# Editing a Minibinder Against a Carrier Domain: Lecture Notes

The target is a carrier domain-containing protein from Pseudomonadota.

Target sequence: MNANQISQIAASVLYLDDVSAIDTGKSLFKEYGMSSLDFVDFTYELKAAANKEFDPDQLWPINTMMNNPSFYAAGAWTDEGRAELVRLFDGHASVPTAPGAEELYALFSVGYVEHRLRAL

Starting design, a minibinder: SDEIKARAEGFIDEALARLRRELAASRSREERRELDRKISFVQDFRRLVRNEEYDISEAEAEALRRKLAAI

Here is the predicted structure of the unmutated complex.
């Protein structure tokens, strides 16, 4: 499933008239205003189009990881958590040294989705 | 608010009940797979709405109602 197909689904879910308006490097959450409802809808449409089975937290596992004390504790990512973040974004984006949630949400792009779907 | 969340959960419960009745009445493997996917989709909305950190708005609850009615 390629970036153009993913952009078409994102535009549909976000009610954007022109798929060419989507920059595949920009965050769907931050730049295009994808809400939590939109994200659930987006995941469903991706599963149908890719003919794959996965949960929304497999597509974007950041919240689940931050709720796991093996990965995130006392307001900071553990060594194990950072290693998992690096694996998640490997081949797509550099992980900041001590990333906050906002910095990570900035990485949820069409490009990220294309990369992540290959592993799911 | 708690009131909006309760209403959203009501929409979810009604959709699940309908889809489960359709699943129980289904006779083909393909129909059952489609209904299983729809049920999973509705359960993802339930998980979101039940998240204590998610503060669903009136507009979002109405959008959810429309999505669930169209399934």
């Amino acid at each position: 499933m390629n970036a153009n197909q993913i952009s078409q689904i994102a535009a549909s879910v976000l009610y954007l008239d022109d798929v060419s308006a989507i920059d595949t490097g920009k965050s769907l959450f931050k730049e295009y205003g994808m809400s939590s409802l939109d994200f659930v809808d987006f995941t469903y449409e991706l599963k149908a189009a890719a003919n794959k089975e996965f949960d929304p937290d497999q597509l974007w596992p950041i919240n689940t990881m931050m709720n796991n004390p093996s990965f995130y504790a006392a307001g900071a990512w553990t060594d194990e958590g950072r290693a998992e973040l690096v694996r998640l974004f490997d081949g797509h984006a550099s992980v900041p040294t001590a990333p906050g949630a906002e910095e990570l949400y900035a990485l949820f792009s069409v490009g990220y989705v294309e990369h992540r779907l290959r592993a799911l | 608010s708690d009131e909006i969340k309760a209403r959203a959960e009501g929409f979810i419960d009604e959709a699940l009940a309908r889809l489960r009745r359709e699943l129980a009445a289904s006779r083909s493997r393909e129909e059952r797979r489609e209904l299983d996917r729809k049920i999973s989709f509705v359960q993802d909305f339930r998980r979101l709405v039940r998240n204590e950190e998610y503060d669903i708005s009136e507009a979002e609850a109405e959008a959810l109602r429309r999505k669930l009615a169209a399934i």

Every structure and every ranking below is computed, not measured, so experiments could tell a different story about binding.

## Mutant 1: L48M

The first edit replaces Leu48, in the binder's second helix, with methionine. The mutant ranks far worse than the starting design, which therefore remains the best design so far.

In the starting model, Leu48 rests against Ser36 and Leu37 of the target. With Met48, the prediction no longer settles on a trustworthy placement of the binder, so there are no new contacts to read. Both side chains are nonpolar, which means that lost greasiness is not the issue. Methionine is longer and more flexible than leucine, and this may suit the spot less well.

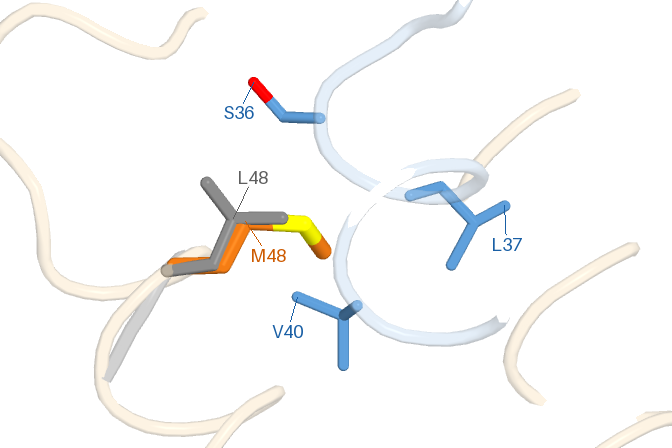
Close-up of L48M, with the old side chain in gray, the new one in orange and target residues Ser36, Leu37 and Val40 in blue. Throughout, dashed lines are the polar contacts of just the one model drawn; only those that persist from model to model count as bonds in the text.

## Mutant 2: L48F

The same binder position now receives phenylalanine. Again the mutant ranks far worse, and the starting design is kept.

The contacts at stake are the same: Leu48 against the target's Ser36 and Leu37. Phe48 also leaves the model without a dependable binding pose. Phenylalanine is nonpolar too, but its ring is bulkier than leucine's side chain, so a lack of room is a plausible reason.

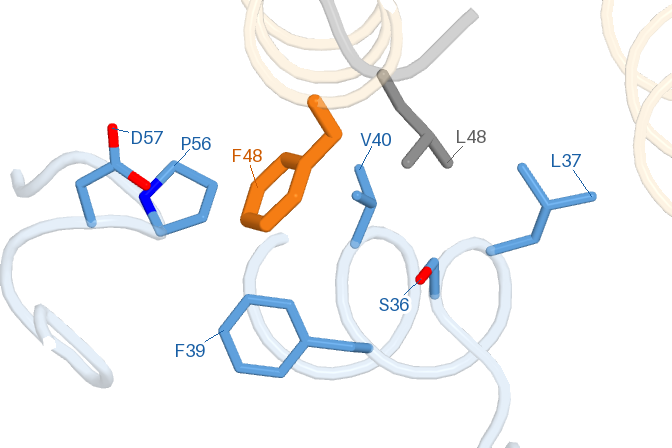
Close-up of L48F, with target residues Ser36, Leu37, Phe39, Val40, Pro56 and Asp57 drawn.

## Mutant 3: K67R

This edit moves to the binder's third helix, where Lys67 becomes arginine. The mutant ranks better than the starting design and replaces it as the best design so far.

Lys67 forms a salt bridge with the target's Asp41. Arg67 keeps that salt bridge, lies against Asp41 as well, and adds a second salt bridge with Glu45 of the target. Elsewhere, the binder's Asp44 is no longer close to the target's Asp55, a pairing of like charges. The positive charge is the same in both versions, so the gain probably reflects arginine's larger charged group, which can engage two acids at once.

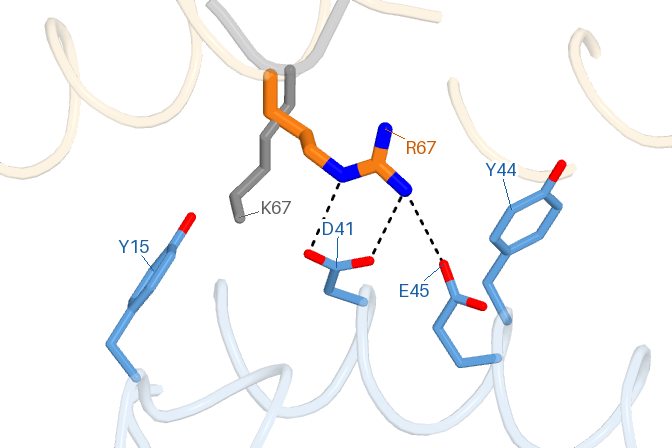
Close-up of K67R, with target residues Tyr15, Asp41, Tyr44 and Glu45 drawn.

## Mutant 4: L48M

Methionine returns at binder position 48, this time alongside Arg67. The mutant ranks far worse, and the best design so far stays as it is, with Leu48 and Arg67.

Leu48 still sits against Ser36 and Leu37 of the target before the edit. Afterward, the model once more fails to commit to a pose. The better-ranked arginine on helix 3 does not compensate for the change on helix 2, which suggests that position 48 has its own strict preference for leucine's shape.

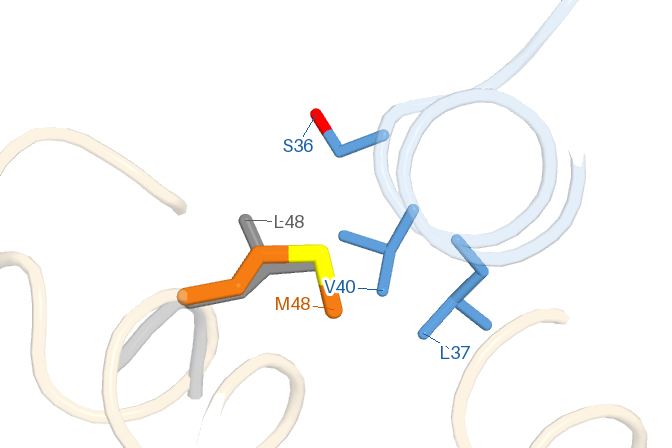
Close-up of L48M in the Arg67 background, with target residues Ser36, Leu37 and Val40 drawn.

## Mutant 5: F45W

Phe45, also on the binder's second helix, is exchanged for tryptophan. This mutant ranks far worse than the best design so far, so Phe45 is retained.

Phe45 covers two nonpolar target residues, Leu37 and Val40. Trp45 is aromatic as well, yet the predicted complex loses its reliable arrangement. Since aromatic character is preserved, the likelier problem is tryptophan's greater size.

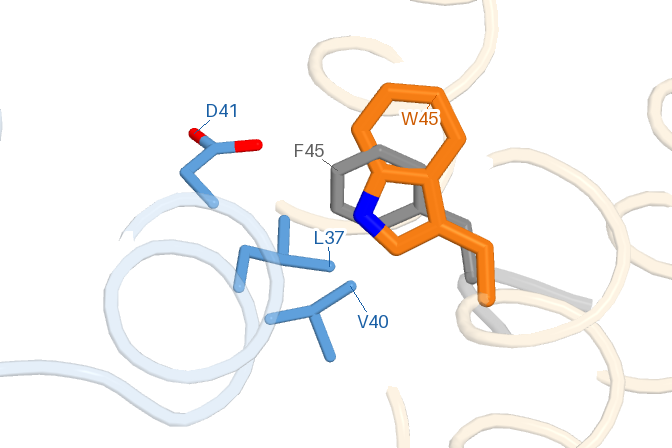
Close-up of F45W, with target residues Leu37, Val40 and Asp41 drawn.

## Mutant 6: L64G

On the binder's third helix, Leu64 is cut back to glycine. The mutant ranks worse, though the drop is smaller than for F45W, and the best design so far is unchanged.

Leu64 makes only a light contact with the target's Leu37, and a light contact is still listed for Gly64. The wider interface shifts more. Phe45 lets go of Val40 and Glu60 lets go of Leu37, while Ile71 picks up Tyr44 and Asp44 comes back near Asp55, acid facing acid. Glycine has no side chain to offer a nonpolar neighbor, which may be why the surrounding contacts rearrange.

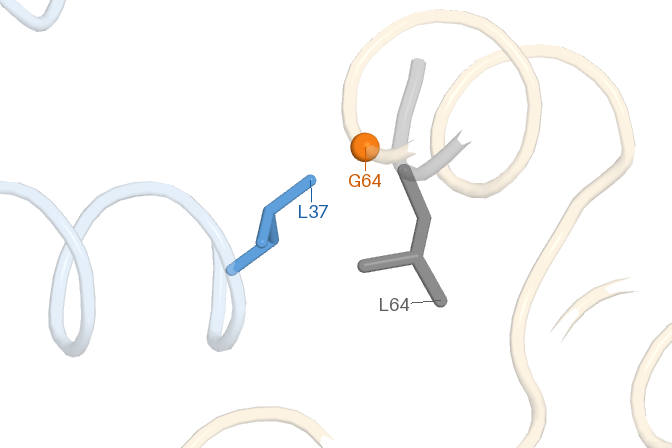
Close-up of L64G, with target residue Leu37 drawn.

## Mutant 7: F41H

Phe41, on the binder's second helix, becomes histidine. The mutant ranks better, and F41H joins K67R in the best design so far.

Phe41 leans on Val40, Asp41 and Tyr44 of the target. His41 keeps Tyr44, gives up Val40, and forms a hydrogen bond with Asp41. Around it, the binder's Asp44 gains a salt bridge with the target's Lys47 but again lies close to Asp55, and Leu48 extends its contact to Val40. There are losses too: Glu60 leaves Leu37, and Arg67 gives up its salt bridge with Glu45. A polar ring beside an acid is a sensible match, and histidine's ability to hydrogen-bond, which phenylalanine's side chain lacks, probably helps here.

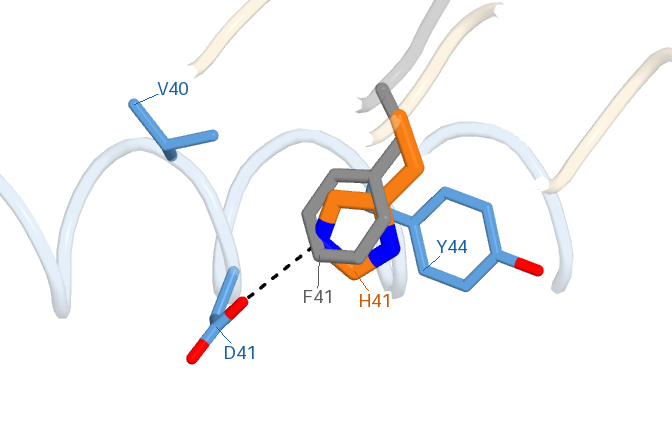
Close-up of F41H, with target residues Val40, Asp41 and Tyr44 drawn.

## Mutant 8: F11Y

The next edit turns Phe11, on the binder's first helix, into tyrosine. The mutant ranks about level with the best design so far, which is not replaced.

Neither Phe11 nor Tyr11 holds a lasting contact with the target. The edit adds a single hydroxyl group away from the interface, so a flat result is unsurprising.

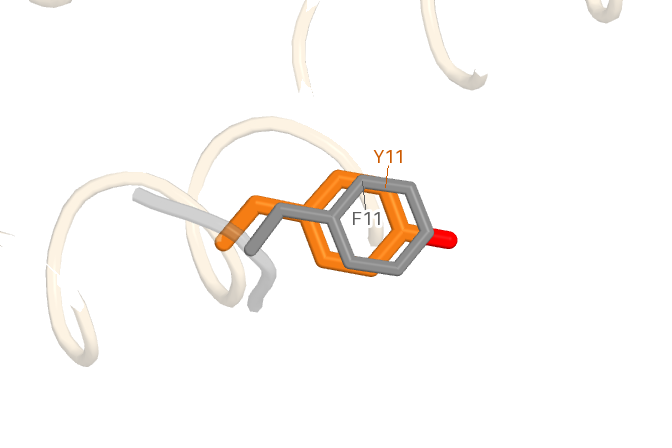
Close-up of F11Y, where no target residue is close enough to be drawn.

## Mutant 9: E52P

Glu52, in the loop between the binder's second and third helices, is swapped for proline. There is no real change in rank, and Glu52 stays.

This residue does not reach the target in any consistent way, before or after the edit. Losing a negative charge here costs nothing visible, probably because no target partner depends on it.

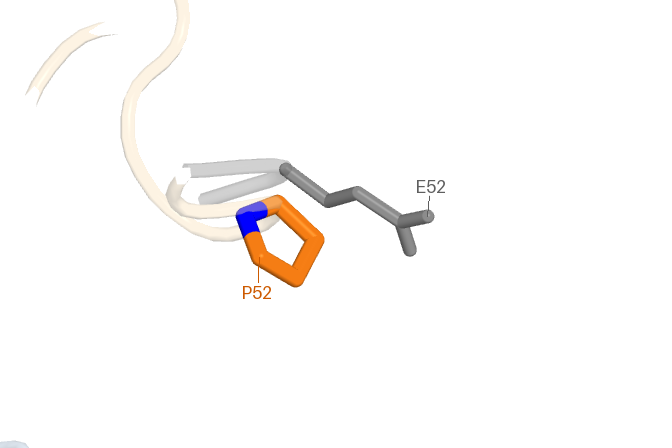
Close-up of E52P, where no target residue is close enough to be drawn.

## Mutant 10: N51D

One position earlier in the same binder loop, Asn51 becomes aspartate. This mutant also ranks on a par with the best design so far, and Asn51 is kept.

Neither side chain has a stable partner on the target. One difference appears nearby: Leu48 loses its contact with the target's Val40, though not those with Ser36 and Leu37. Because the rank hardly moves, that one contact seems to carry little weight by itself.

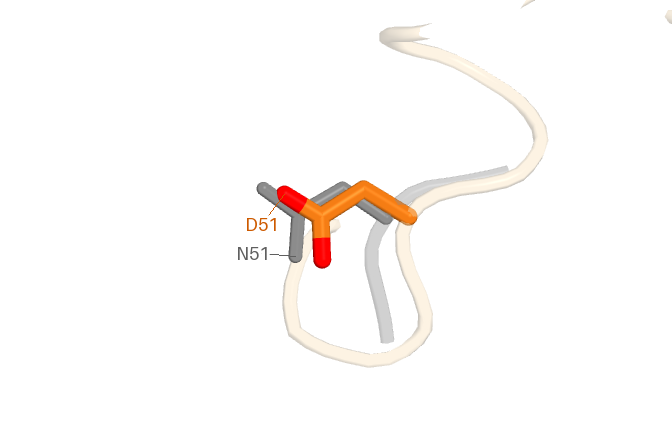
Close-up of N51D, where no target residue is close enough to be drawn.

## Mutant 11: L48M

Met48 is tried on the binder again, now with both His41 and Arg67 present. The mutant ranks far worse, and the best design so far keeps Leu48.

This time the model does show where the new side chain goes. Met48 touches Ser36, Leu37 and Val40 of the target, exactly the three residues that Leu48 touches. The contacts therefore do not explain the large drop. The lesson is a useful one: an identical list of neighbors does not guarantee an equally good predicted fit.

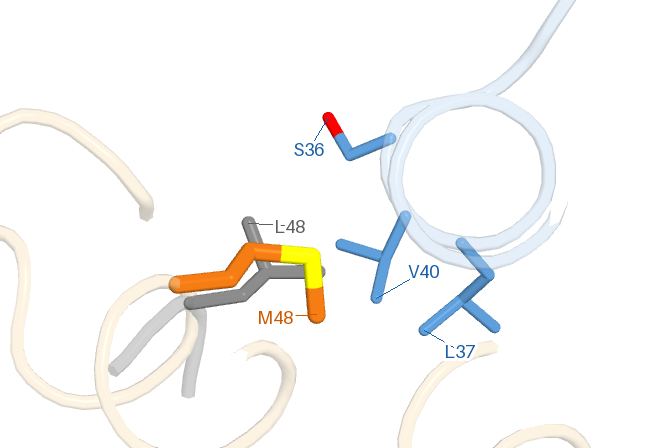
Close-up of L48M in the His41 and Arg67 background, with target residues Ser36, Leu37 and Val40 drawn.

## Mutant 12: E53N

Back in the binder's loop, Glu53 is replaced by asparagine. The mutant ranks about the same, so the edit is not carried forward.

Glu53 has no persistent contact with the target, while Asn53 just brushes the target's Asn67. Such a slight touch between two polar, uncharged side chains probably adds too little to matter.

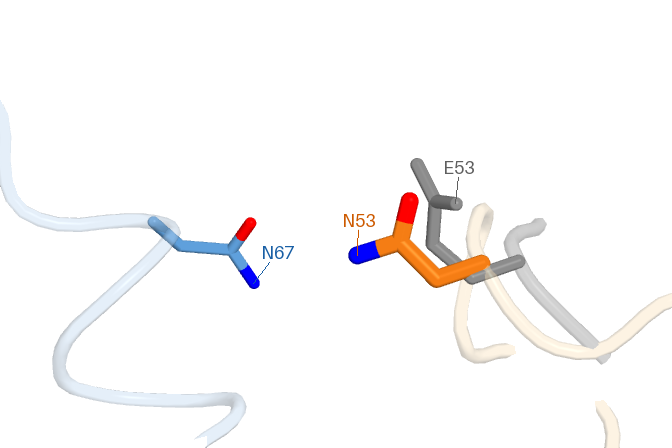
Close-up of E53N, with target residue Asn67 drawn.

## Mutant 13: F45L

Binder position 45 is revisited, with leucine in place of phenylalanine. The mutant ranks worse, and Phe45 remains in the best design so far.

Phe45 spans the target's Leu37 and Val40, whereas Leu45 holds only Val40. His41 moves into contact with Val40, but this does not make up for the change. Leucine is nonpolar but smaller, so it probably covers less of the greasy patch. Taken with F45W, the result suggests that phenylalanine's size is close to what this spot accepts.

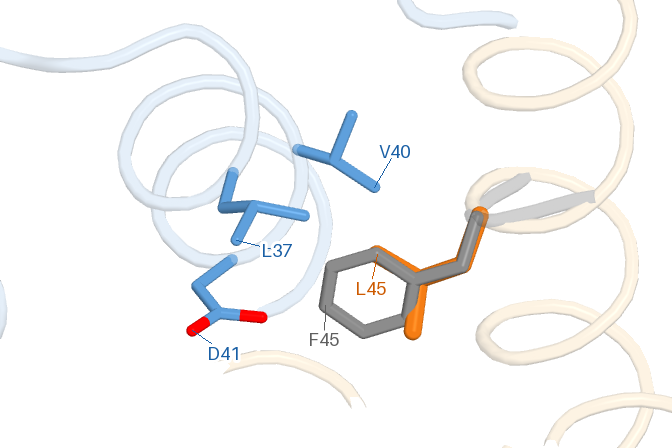
Close-up of F45L, with target residues Leu37, Val40 and Asp41 drawn.

## Mutant 14: L64W

Leu64, on the binder's third helix, now goes to tryptophan rather than glycine. The mutant ranks far worse, and Leu64 is kept.

Leu64 sits against the target's Leu37. With Trp64, the model cannot place the binder with any assurance. Tryptophan is much larger than leucine, and crowding is a reasonable guess.

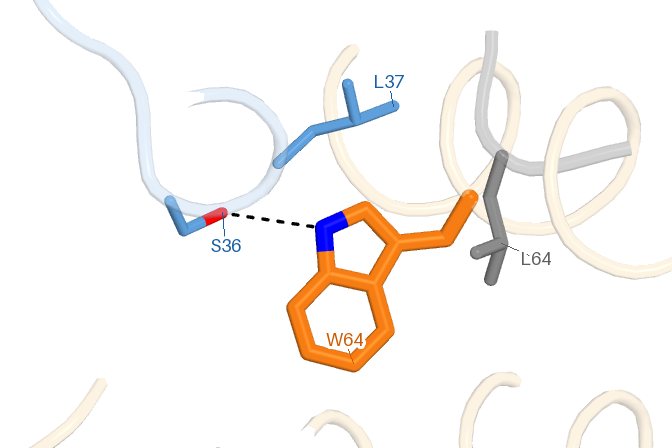
Close-up of L64W, with target residues Ser36 and Leu37 drawn.

## Mutant 15: A63S

Next to it on the same binder helix, Ala63 becomes serine. The mutant ranks better, and A63S is added to K67R and F41H in the best design so far.

Ala63 grazes the target's Leu37, and Ser63 does the same. No contact is gained or lost, so the interface offers no explanation for the improvement.

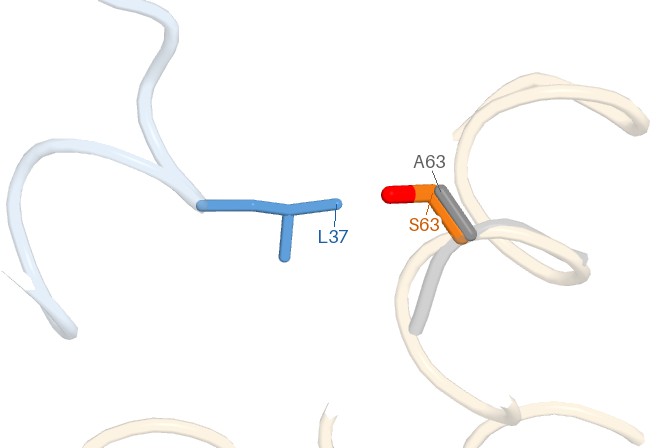
Close-up of A63S, with target residue Leu37 drawn.

## Mutant 16: F11Y

Tyrosine is tested again at position 11 of the binder's first helix, now with Ser63 in place. The mutant ranks about the same, and Phe11 stays.

As before, neither side chain keeps company with the target. The added hydroxyl group appears as neutral in this background as in the earlier one.

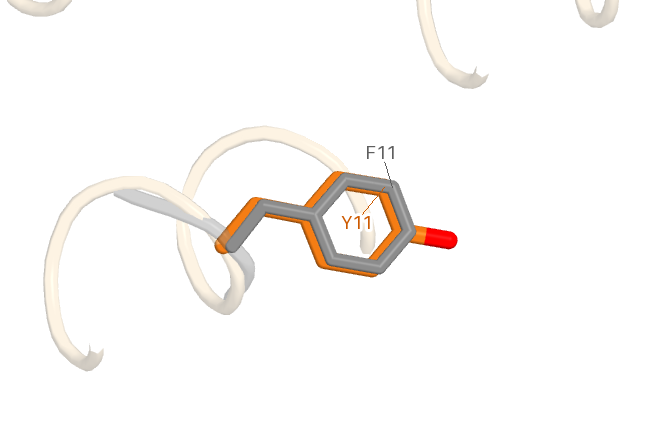
Close-up of F11Y in the Ser63 background, where no target residue is close enough to be drawn.

## The Final Design

The overall best is the design carrying K67R + F41H + A63S, which ranks far better than the starting design.

Final design: SDEIKARAEGFIDEALARLRRELAASRSREERRELDRKISHVQDFRRLVRNEEYDISEAEAESLRRRLAAI

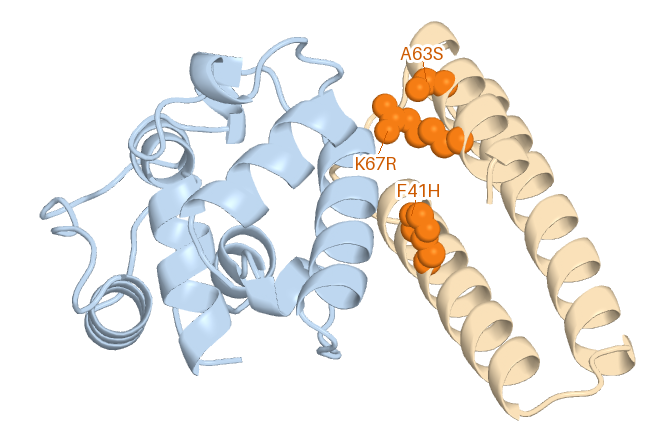
The whole final complex, with the target in pale blue, the binder in pale orange and the side chains that differ from the start as orange spheres.

## What This Target Wants from a Binder

The predictions favor a nonpolar core flanked by charged and polar contacts. At the core, the binder's Leu48, Phe45 and Leu64 meet the target's Leu37, and the first two also reach Val40. Size matters at all three positions. Position 48 favors leucine over methionine or phenylalanine, position 45 favors phenylalanine over leucine or tryptophan, and position 64 favors leucine over glycine or tryptophan. Avoid treating nonpolar residues as interchangeable here.

Around the core, the target is rich in acids. Position 67 favors arginine over lysine; in the final model, Arg67 forms salt bridges with Asp38 and Asp41 and a hydrogen bond to the backbone of Leu37. Position 41 favors histidine, which bonds to Asp41 and rests on Tyr44, over phenylalanine. The binder's own Asp44 has a mixed role, pairing with Lys47 while sitting near Asp55. No edit tests it, so its value remains open, as does that of Tyr54, which contacts Ser36.

Serine is favored over alanine at position 63, for reasons the contacts do not reveal. The edits tried at positions 11, 51, 52 and 53 leave the rank about the same, so the predictions give little reason to look for gains there.